# Varying an antibody Fv against an adenine-specific DNA methyltransferase

The target is a site-specific DNA-methyltransferase (adenine-specific) from Bacillota, or possibly one domain of it.

Target sequence: MENYTNEELTAALWEVASTISKCEKMQGKFAQGTSQCSLLRNRIKAMDISKLLIENKLAKKEQKIIEQYTKEELIKALKPVVSVISKCEKAQGKFEEGTTHHRRLENLIKAMNISKGLLEEQLTLME

Starting Fv, with the heavy and light chains each numbered sequentially: VH: QVQLQQSGAELVKPGASVKLSCKASGYTEEFGLMNWVRQRPEQGLEWIGWINPQTGVTQYNEKFKGKATLTTDTSSSTAYMQLSRLTSEDSAVYFCARFIIARQEMYWGQGTLVTVSA VL: DIVMTQSPATLSVTPGDRVSLSCRASQSIEDDVHWYQQKSHESPRLLIKYADVLLSGIPSRFSGSGSGSDFTLSINSVEPEDVGVYYCQNIFVMPLTFGAGTKLELK

Structure prediction before any mutation:
Amino acid sequence: MENYTNEELTAALWEVASTISKCEKMQGKFAQGTSQCSLLRNRIKAMDISKLLIENKLAKKEQKIIEQYTKEELIKALKPVVSVISKCEKAQGKFEEGTTHHRRLENLIKAMNISKGLLEEQLTLME
Amino acid sequence: QVQLQQSGAELVKPGASVKLSCKASGYTEEFGLMNWVRQRPEQGLEWIGWINPQTGVTQYNEKFKGKATLTTDTSSSTAYMQLSRLTSEDSAVYFCARFIIARQEMYWGQGTLVTVSA
Amino acid sequence: DIVMTQSPATLSVTPGDRVSLSCRASQSIEDDVHWYQQKSHESPRLLIKYADVLLSGIPSRFSGSGSGSDFTLSINSVEPEDVGVYYCQNIFVMPLTFGAGTKLELK
């Protein structure tokens, strides 16, 4: 399995927490029951799972993910994470390498790929 | 509630080094980033960098690399900043500020005045 | 590095005034701006995160707006206790630069 440095994990935690906050801000702008609100709810849940996985890696602890989430919930979290990666990659293609926006999206894509990798690793360990 | 207590004022000669401390108390178990910020007289805030107190991971503003060194002692819940090769331009108040990542809340220390060759 | 430009440098007000403080980023930074208040002889306090989200415990007379490169902090009815310096901060990319501040003072 991939070994991420503490530096990479800390940067990923920053980006995941930022993503949660922005999703929560946006979710408050849609009425409950809409597809936009549901998409954001699913994304927030996937980011919350990602946050816990990153925090556990940084703390070198693994017991809490099993206590909080089922295997089914972890499987369902993959799609929102992959969706964020795809969205960011498309957006990044609109900016030239070396620009600030390209760099910000690179950081976010790396964080989401770390999240995806940790999810996949955890799922392997559970079966 | 998180509270940050910074070390007392420092009066130092040019060329010297000083080590400032920032002790956290209260609820500190959540992941946070200890930021350090400089405020020179009649000037604004300057971000120096941050340290993750639990892992020792740091990020620096390039402007302060070689000037500032951030460290932590998890057993005492204390973060440190060493300032090296001080000049009069380093005379300032230095704040620590803990950003709790999950709650996106920020708690500030009271600041430490550093005076070089005053 | 992203430069955060605040204007005006000083704003003299009368209690009850509605005021707006400007912050401009040198590049688009989406809504990744924090706003701080620093009263005389005090530490800064985070007022607003992500351009327009008010922190718990901050009076509702404060609000934020903007996205991209232009951001505004508004106080809809200034109180004497609001005197101080207000800073915006880039949180889009490192280094997490601050603006030079806007000093709010009473006439």

Every structure and outcome described here is a model's prediction, and none comes from an experiment.

## 1. Heavy F31N

Heavy Phe31, in CDR-H1, lies against target Leu13, Glu55 and Leu58, and F31N makes it smaller and polar. The prediction is that this variant binds more strongly than the starting design, so it becomes the running best.

Heavy Asn31 keeps only the Leu13 contact, and light Glu30 loses its salt bridge to target Lys22. These losses do not explain the gain, though the ring may have been an awkward fit.

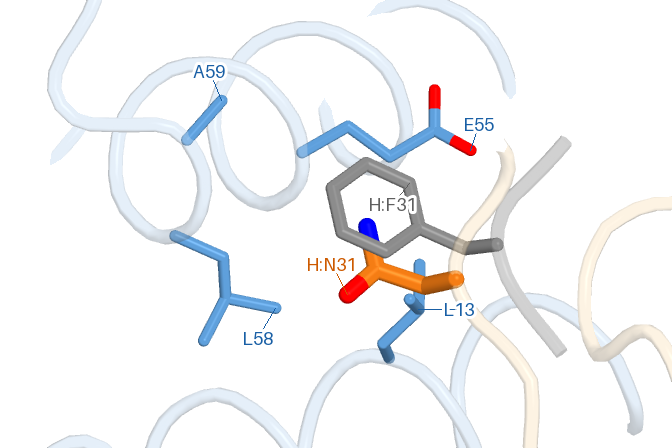
Heavy F31N beside target Leu13, Glu55, Leu58 and Ala59, with the old side chain gray, the new one orange and target residues blue. In every panel, a dashed line is a polar contact in that particular model; some don't hold up in repeat predictions, and the text doesn't count them.

## 2. Heavy T55V

Heavy Thr55, in CDR-H2, touches target Asn6, and T55V exchanges its hydroxyl for a methyl. Carrying T55V, the Fv is predicted to be a stronger binder, and the substitution joins F31N in the running best.

The valine keeps Asn6 and also reaches target Leu58, which probably favors a nonpolar neighbor. Heavy Asn52, Gln54 and Gln104 settle against target Thr10, Leu58 and Ser21 respectively, while light Tyr50 lets go of target Ser18.

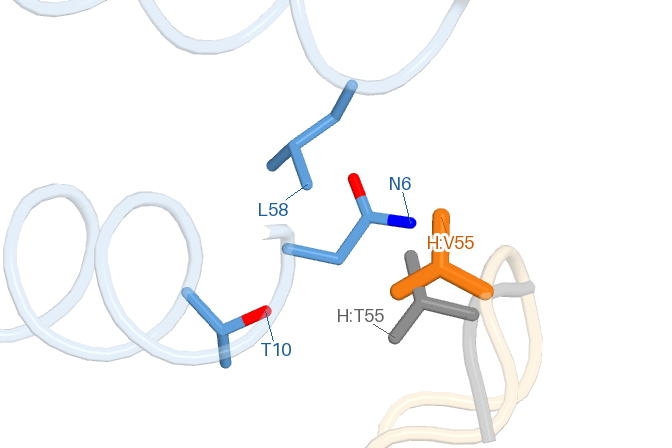
Heavy T55V with target Asn6, Thr10 and Leu58.

## 3. Light D52G

Light Asp52, in CDR-L2, forms a salt bridge with target Lys25, and D52G removes its side chain. Predicted binding holds, and the running best stays as it is.

Glycine only grazes Lys25, while light Tyr50 regains contact with target Ser18. The bridge seems dispensable, perhaps because light Asp31 also pairs with that lysine.

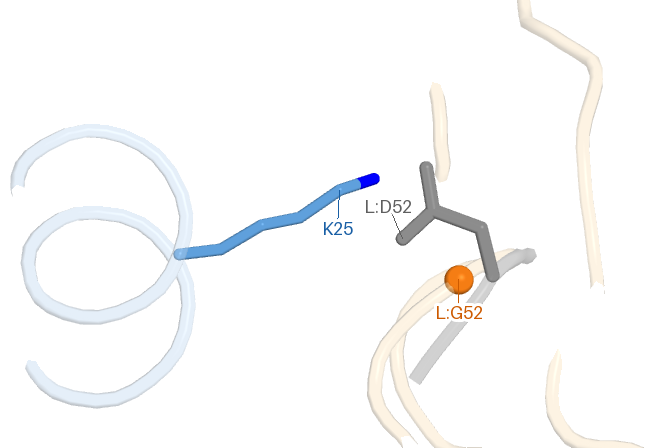
Light D52G with target Lys25.

## 4. Light D52W

D52W replaces the same partner of target Lys25 with a large aromatic ring. This variant is computed to bind much like the running best and is not kept.

The tryptophan rests along target Lys25 and Lys29, and light Asp31 loses its bridge to target Lys22. With aspartate, glycine and tryptophan faring alike, the position appears tolerant.

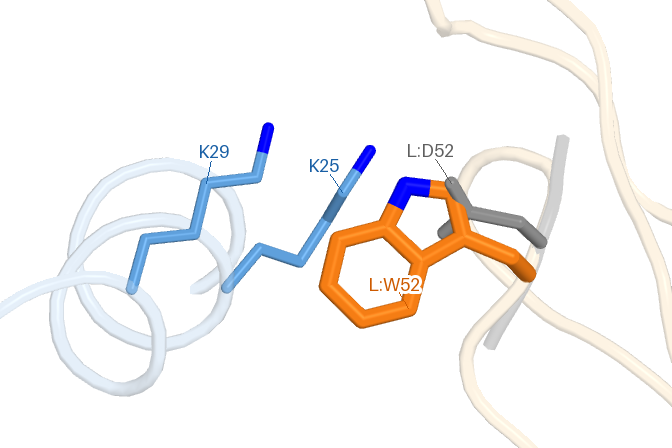
Light D52W with target Lys25 and Lys29.

## 5. Heavy V57F/A102P

Heavy Val57, in CDR-H2, contacts target Asn6 and Glu7, while heavy Ala102, in CDR-H3, just brushes target Lys51. In the model, the V57F/A102P variant seems to bind less strongly than the running best, and it is dropped.

The phenylalanine trades Asn6 for target Thr10, and the proline only skims target Lys51 and Glu55. Light Met94 also loses a backbone hydrogen bond to target Arg103. The ring may be too bulky or proline may distort its loop, but this pair cannot tell us which.

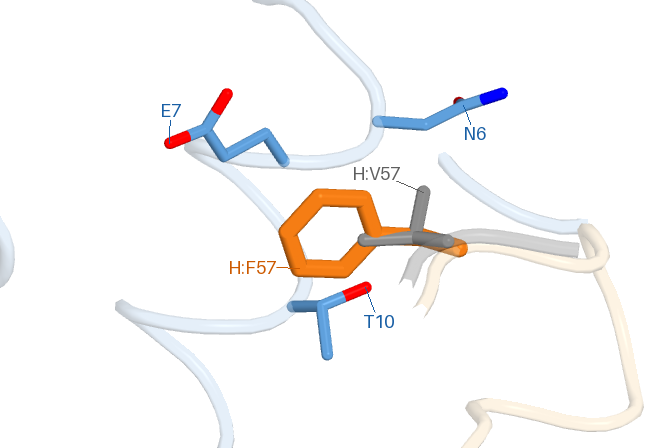
Heavy V57F with target Asn6, Glu7 and Thr10.

## 6. Heavy N52S/I101A

Heavy Asn52, in CDR-H2, hydrogen-bonds to target Thr10, and heavy Ile101, in CDR-H3, leans on target Leu13. Carrying N52S/I101A, the Fv is expected to be a weaker binder, so neither substitution is kept.

The serine loses the hydrogen bond, and the alanine leaves Leu13, scarcely meeting target Ala17 and Lys51. Both side chains look too short for their former partners, and either could account for the decline.

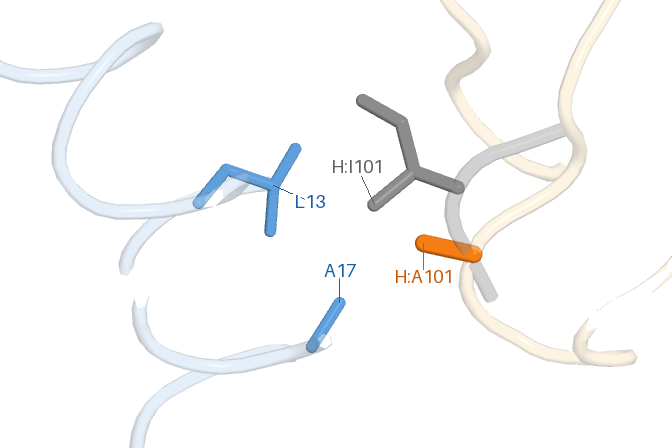
Heavy I101A with target Leu13 and Ala17.

## 7. Light D31E

Light Asp31, in CDR-L1, forms salt bridges with target Lys22 and Lys25, and D31E lengthens it by a methylene. Modelled binding stays level, and the running best retains aspartate.

Glutamate lies against both lysines but bridges only to Lys25. The added packing may offset the lost charge pairing.

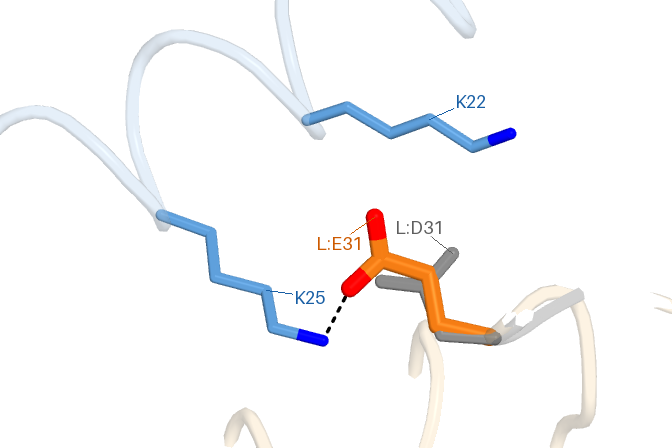
Light D31E with target Lys22 and Lys25.

## 8. Light F92W

Light Phe92, in CDR-L3, nestles against target Thr100, His101 and Arg104, with a backbone hydrogen bond to the arginine. The F92W variant is predicted to be about as good a binder as the running best and is set aside.

Tryptophan preserves the His101 and Arg104 interactions and hydrogen-bonds to Thr100. Losses elsewhere include heavy Phe99's contact with target Trp14. The site seems to accept a larger ring without net benefit.

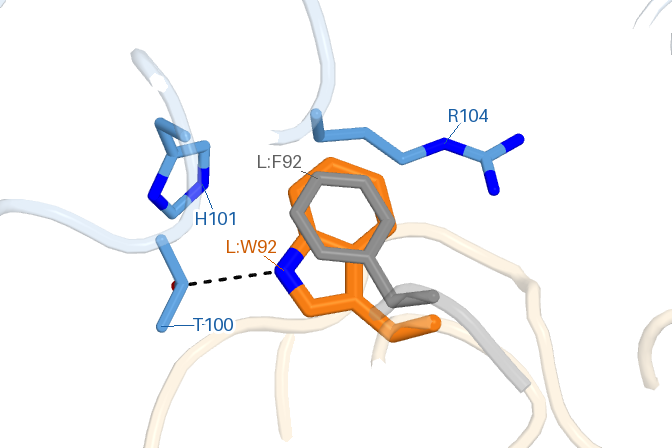
Light F92W with target Thr100, His101 and Arg104.

## 9. Heavy L33I/light F92I

Isoleucine replaces both heavy Leu33, which meets target Trp14 from CDR-H1, and light Phe92, the ring against target Thr100, His101 and Arg104. By prediction, this variant binds far less strongly than the running best, and it is discarded.

Heavy Ile33 still touches Trp14, but light Ile92 retains only its packing against Arg104, without the backbone hydrogen bond. Losing the broad aromatic face is a plausible cause. However, isoleucine branches closer to the backbone than leucine, so the heavy substitution may contribute too.

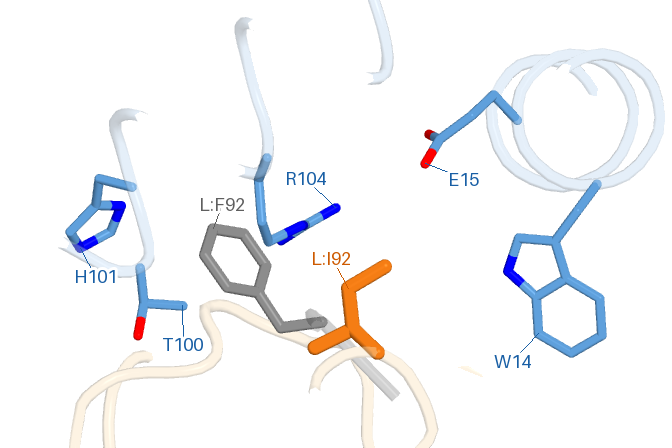
Light F92I, with target Trp14, Glu15, Thr100, His101 and Arg104 drawn.

## 10. Heavy L33A

L33A, made alone, trims heavy Leu33, the neighbor of target Trp14, to a methyl. Carrying it, the Fv is computed to be a weaker binder, and leucine stays.

Alanine makes no lasting target contact, and heavy Gln54 and Gln104 slip off target Leu58 and Ser21. The position probably needs enough nonpolar length to reach the tryptophan ring.

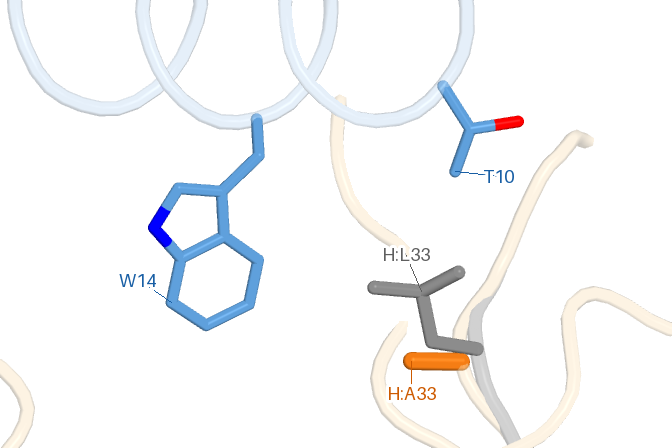
Heavy L33A with target Thr10 and Trp14.

## 11. Light Y50F/L96F

Light Tyr50, in CDR-L2, covers target Ser21 and Lys22 and has a backbone hydrogen bond to target Lys25. Light Leu96, in CDR-L3, touches target Trp14. Predicted binding with Y50F/L96F improves, and both substitutions enter the running best.

Light Phe50 keeps the tyrosine's contacts and adds target Ser18, so the hydroxyl appears unnecessary. Light Phe96 now offers Trp14 an aromatic partner. Better packing at either site could explain the gain, as neither substitution is tested alone.

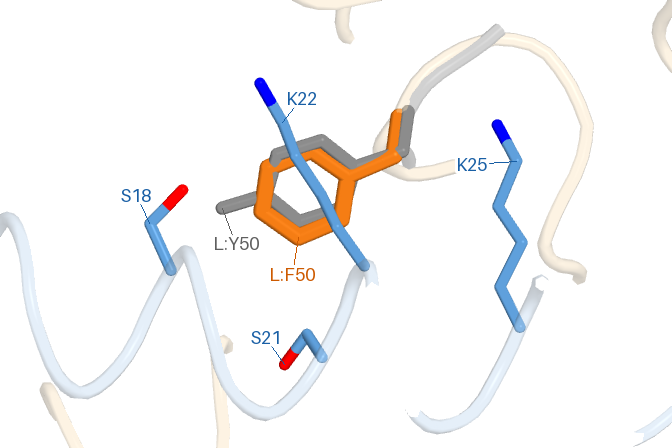
Light Y50F with target Ser18, Ser21, Lys22 and Lys25.

## 12. Heavy A102L

Heavy Ala102 makes only glancing contact with target Ala17 and Lys51, and A102L enlarges it. The model suggests that this variant binds less strongly than the running best, so alanine remains.

Leucine does press against Lys51, which shows that an added contact need not help. The contacts leave the decline unexplained, though crowding is possible.

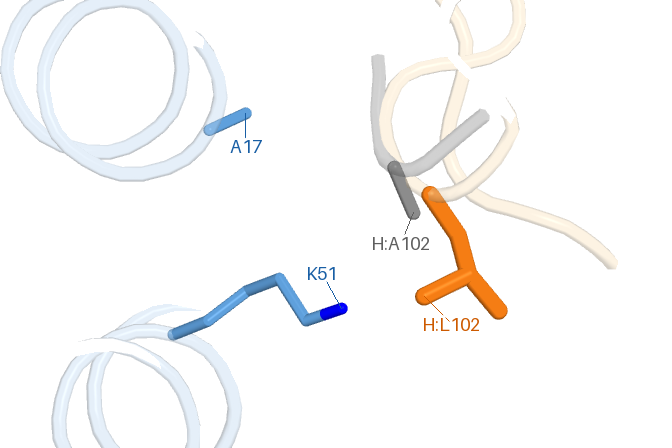
Heavy A102L with target Ala17 and Lys51.

## 13. Light V33L

Light Val33, in CDR-L1, has no persistent contact with the target. Carrying V33L, the Fv is expected to bind about as well as the running best, which is unchanged.

Leucine does not engage the target either, and the antibody presumably accommodates the extra carbon.

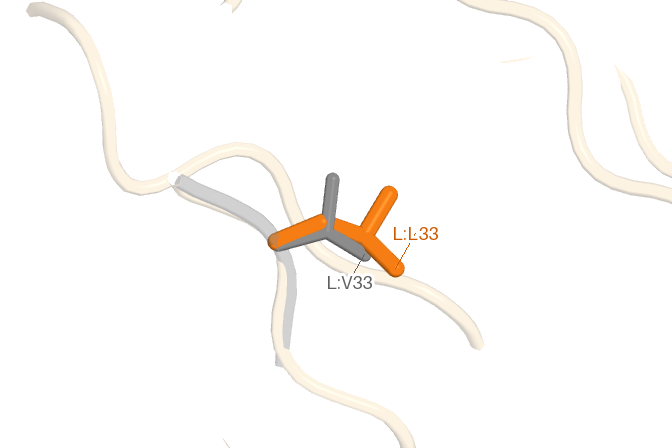
Light V33L, with no target residue near enough to draw.

## 14. Light D32N

Light Asp32, in CDR-L1, forms salt bridges with target Lys22 and Arg104, and D32N removes its charge while keeping its shape. Computed binding holds, and the substitution is not carried forward.

The bridges give way to a hydrogen bond with Lys22. A neutral polar group may suffice because a salt bridge often gains little over leaving its charges in water.

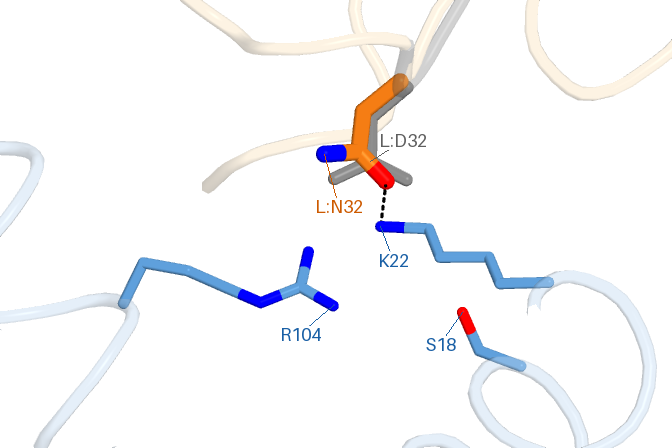
Light D32N with target Ser18, Lys22 and Arg104.

## 15. Heavy A102Y

A102Y puts an aromatic ring at heavy Ala102, which hardly reaches target Ala17 and Lys51. This variant is predicted to be a weaker binder than the running best and is dropped.

Like leucine, tyrosine lies against Lys51 without benefit. Together they suggest that the position has little room for bulk. The proline variant is compatible with this, although it also carries V57F.

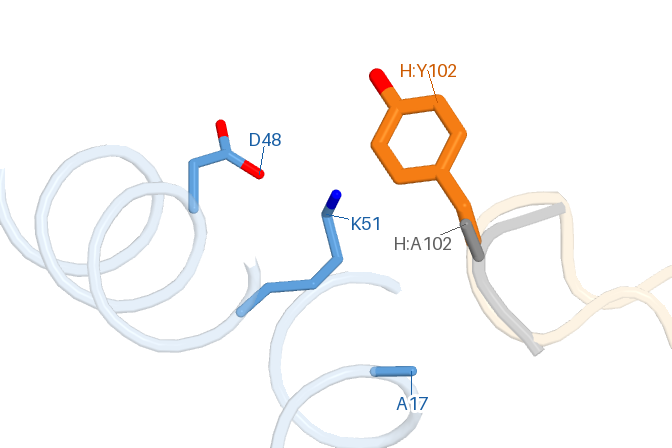
Heavy A102Y with target Ala17, Asp48 and Lys51.

## The final design and what the target wants

The overall best combines heavy F31N/T55V with light Y50F/L96F. It is predicted to bind far better than the starting design, and its interface is modelled with confidence.

Final sequence: VH: QVQLQQSGAELVKPGASVKLSCKASGYTEENGLMNWVRQRPEQGLEWIGWINPQVGVTQYNEKFKGKATLTTDTSSSTAYMQLSRLTSEDSAVYFCARFIIARQEMYWGQGTLVTVSA VL: DIVMTQSPATLSVTPGDRVSLSCRASQSIEDDVHWYQQKSHESPRLLIKFADVLLSGIPSRFSGSGSGSDFTLSINSVEPEDVGVYYCQNIFVMPFTFGAGTKLELK

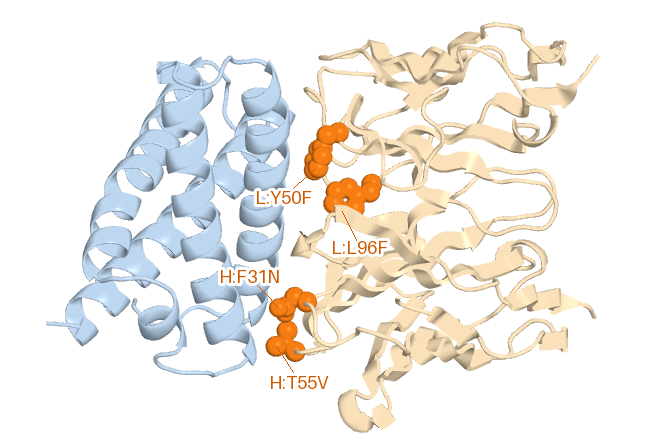
The whole final complex, with the target pale blue, the binder pale orange and side chains that differ from the start as orange spheres.

The predictions favor nonpolar cover for target Trp14, supplied by heavy Leu33, Trp50 and Phe99 and light Phe96. Around target Leu13 and Leu58, they prefer asparagine to phenylalanine at heavy 31 and valine to threonine at heavy 55. They also support keeping heavy Ile101 against Leu13 and heavy Asn52 hydrogen-bonded to target Thr10, though these are tested only together.

On the light chain, the predictions favor an aromatic ring at position 92, facing target Thr100, His101 and Arg104, and phenylalanines at 50 and 96, judged as a pair. Light Asp31, Asp32 and Asp52 complement the positive patch around target Lys22 and Lys25, yet each tolerates the single substitutions tried.

The changes to avoid, by these predictions, are shortening heavy Leu33 and adding bulk at heavy Ala102, along with the pairs heavy V57F/A102P, heavy N52S/I101A and, above all, heavy L33I/light F92I.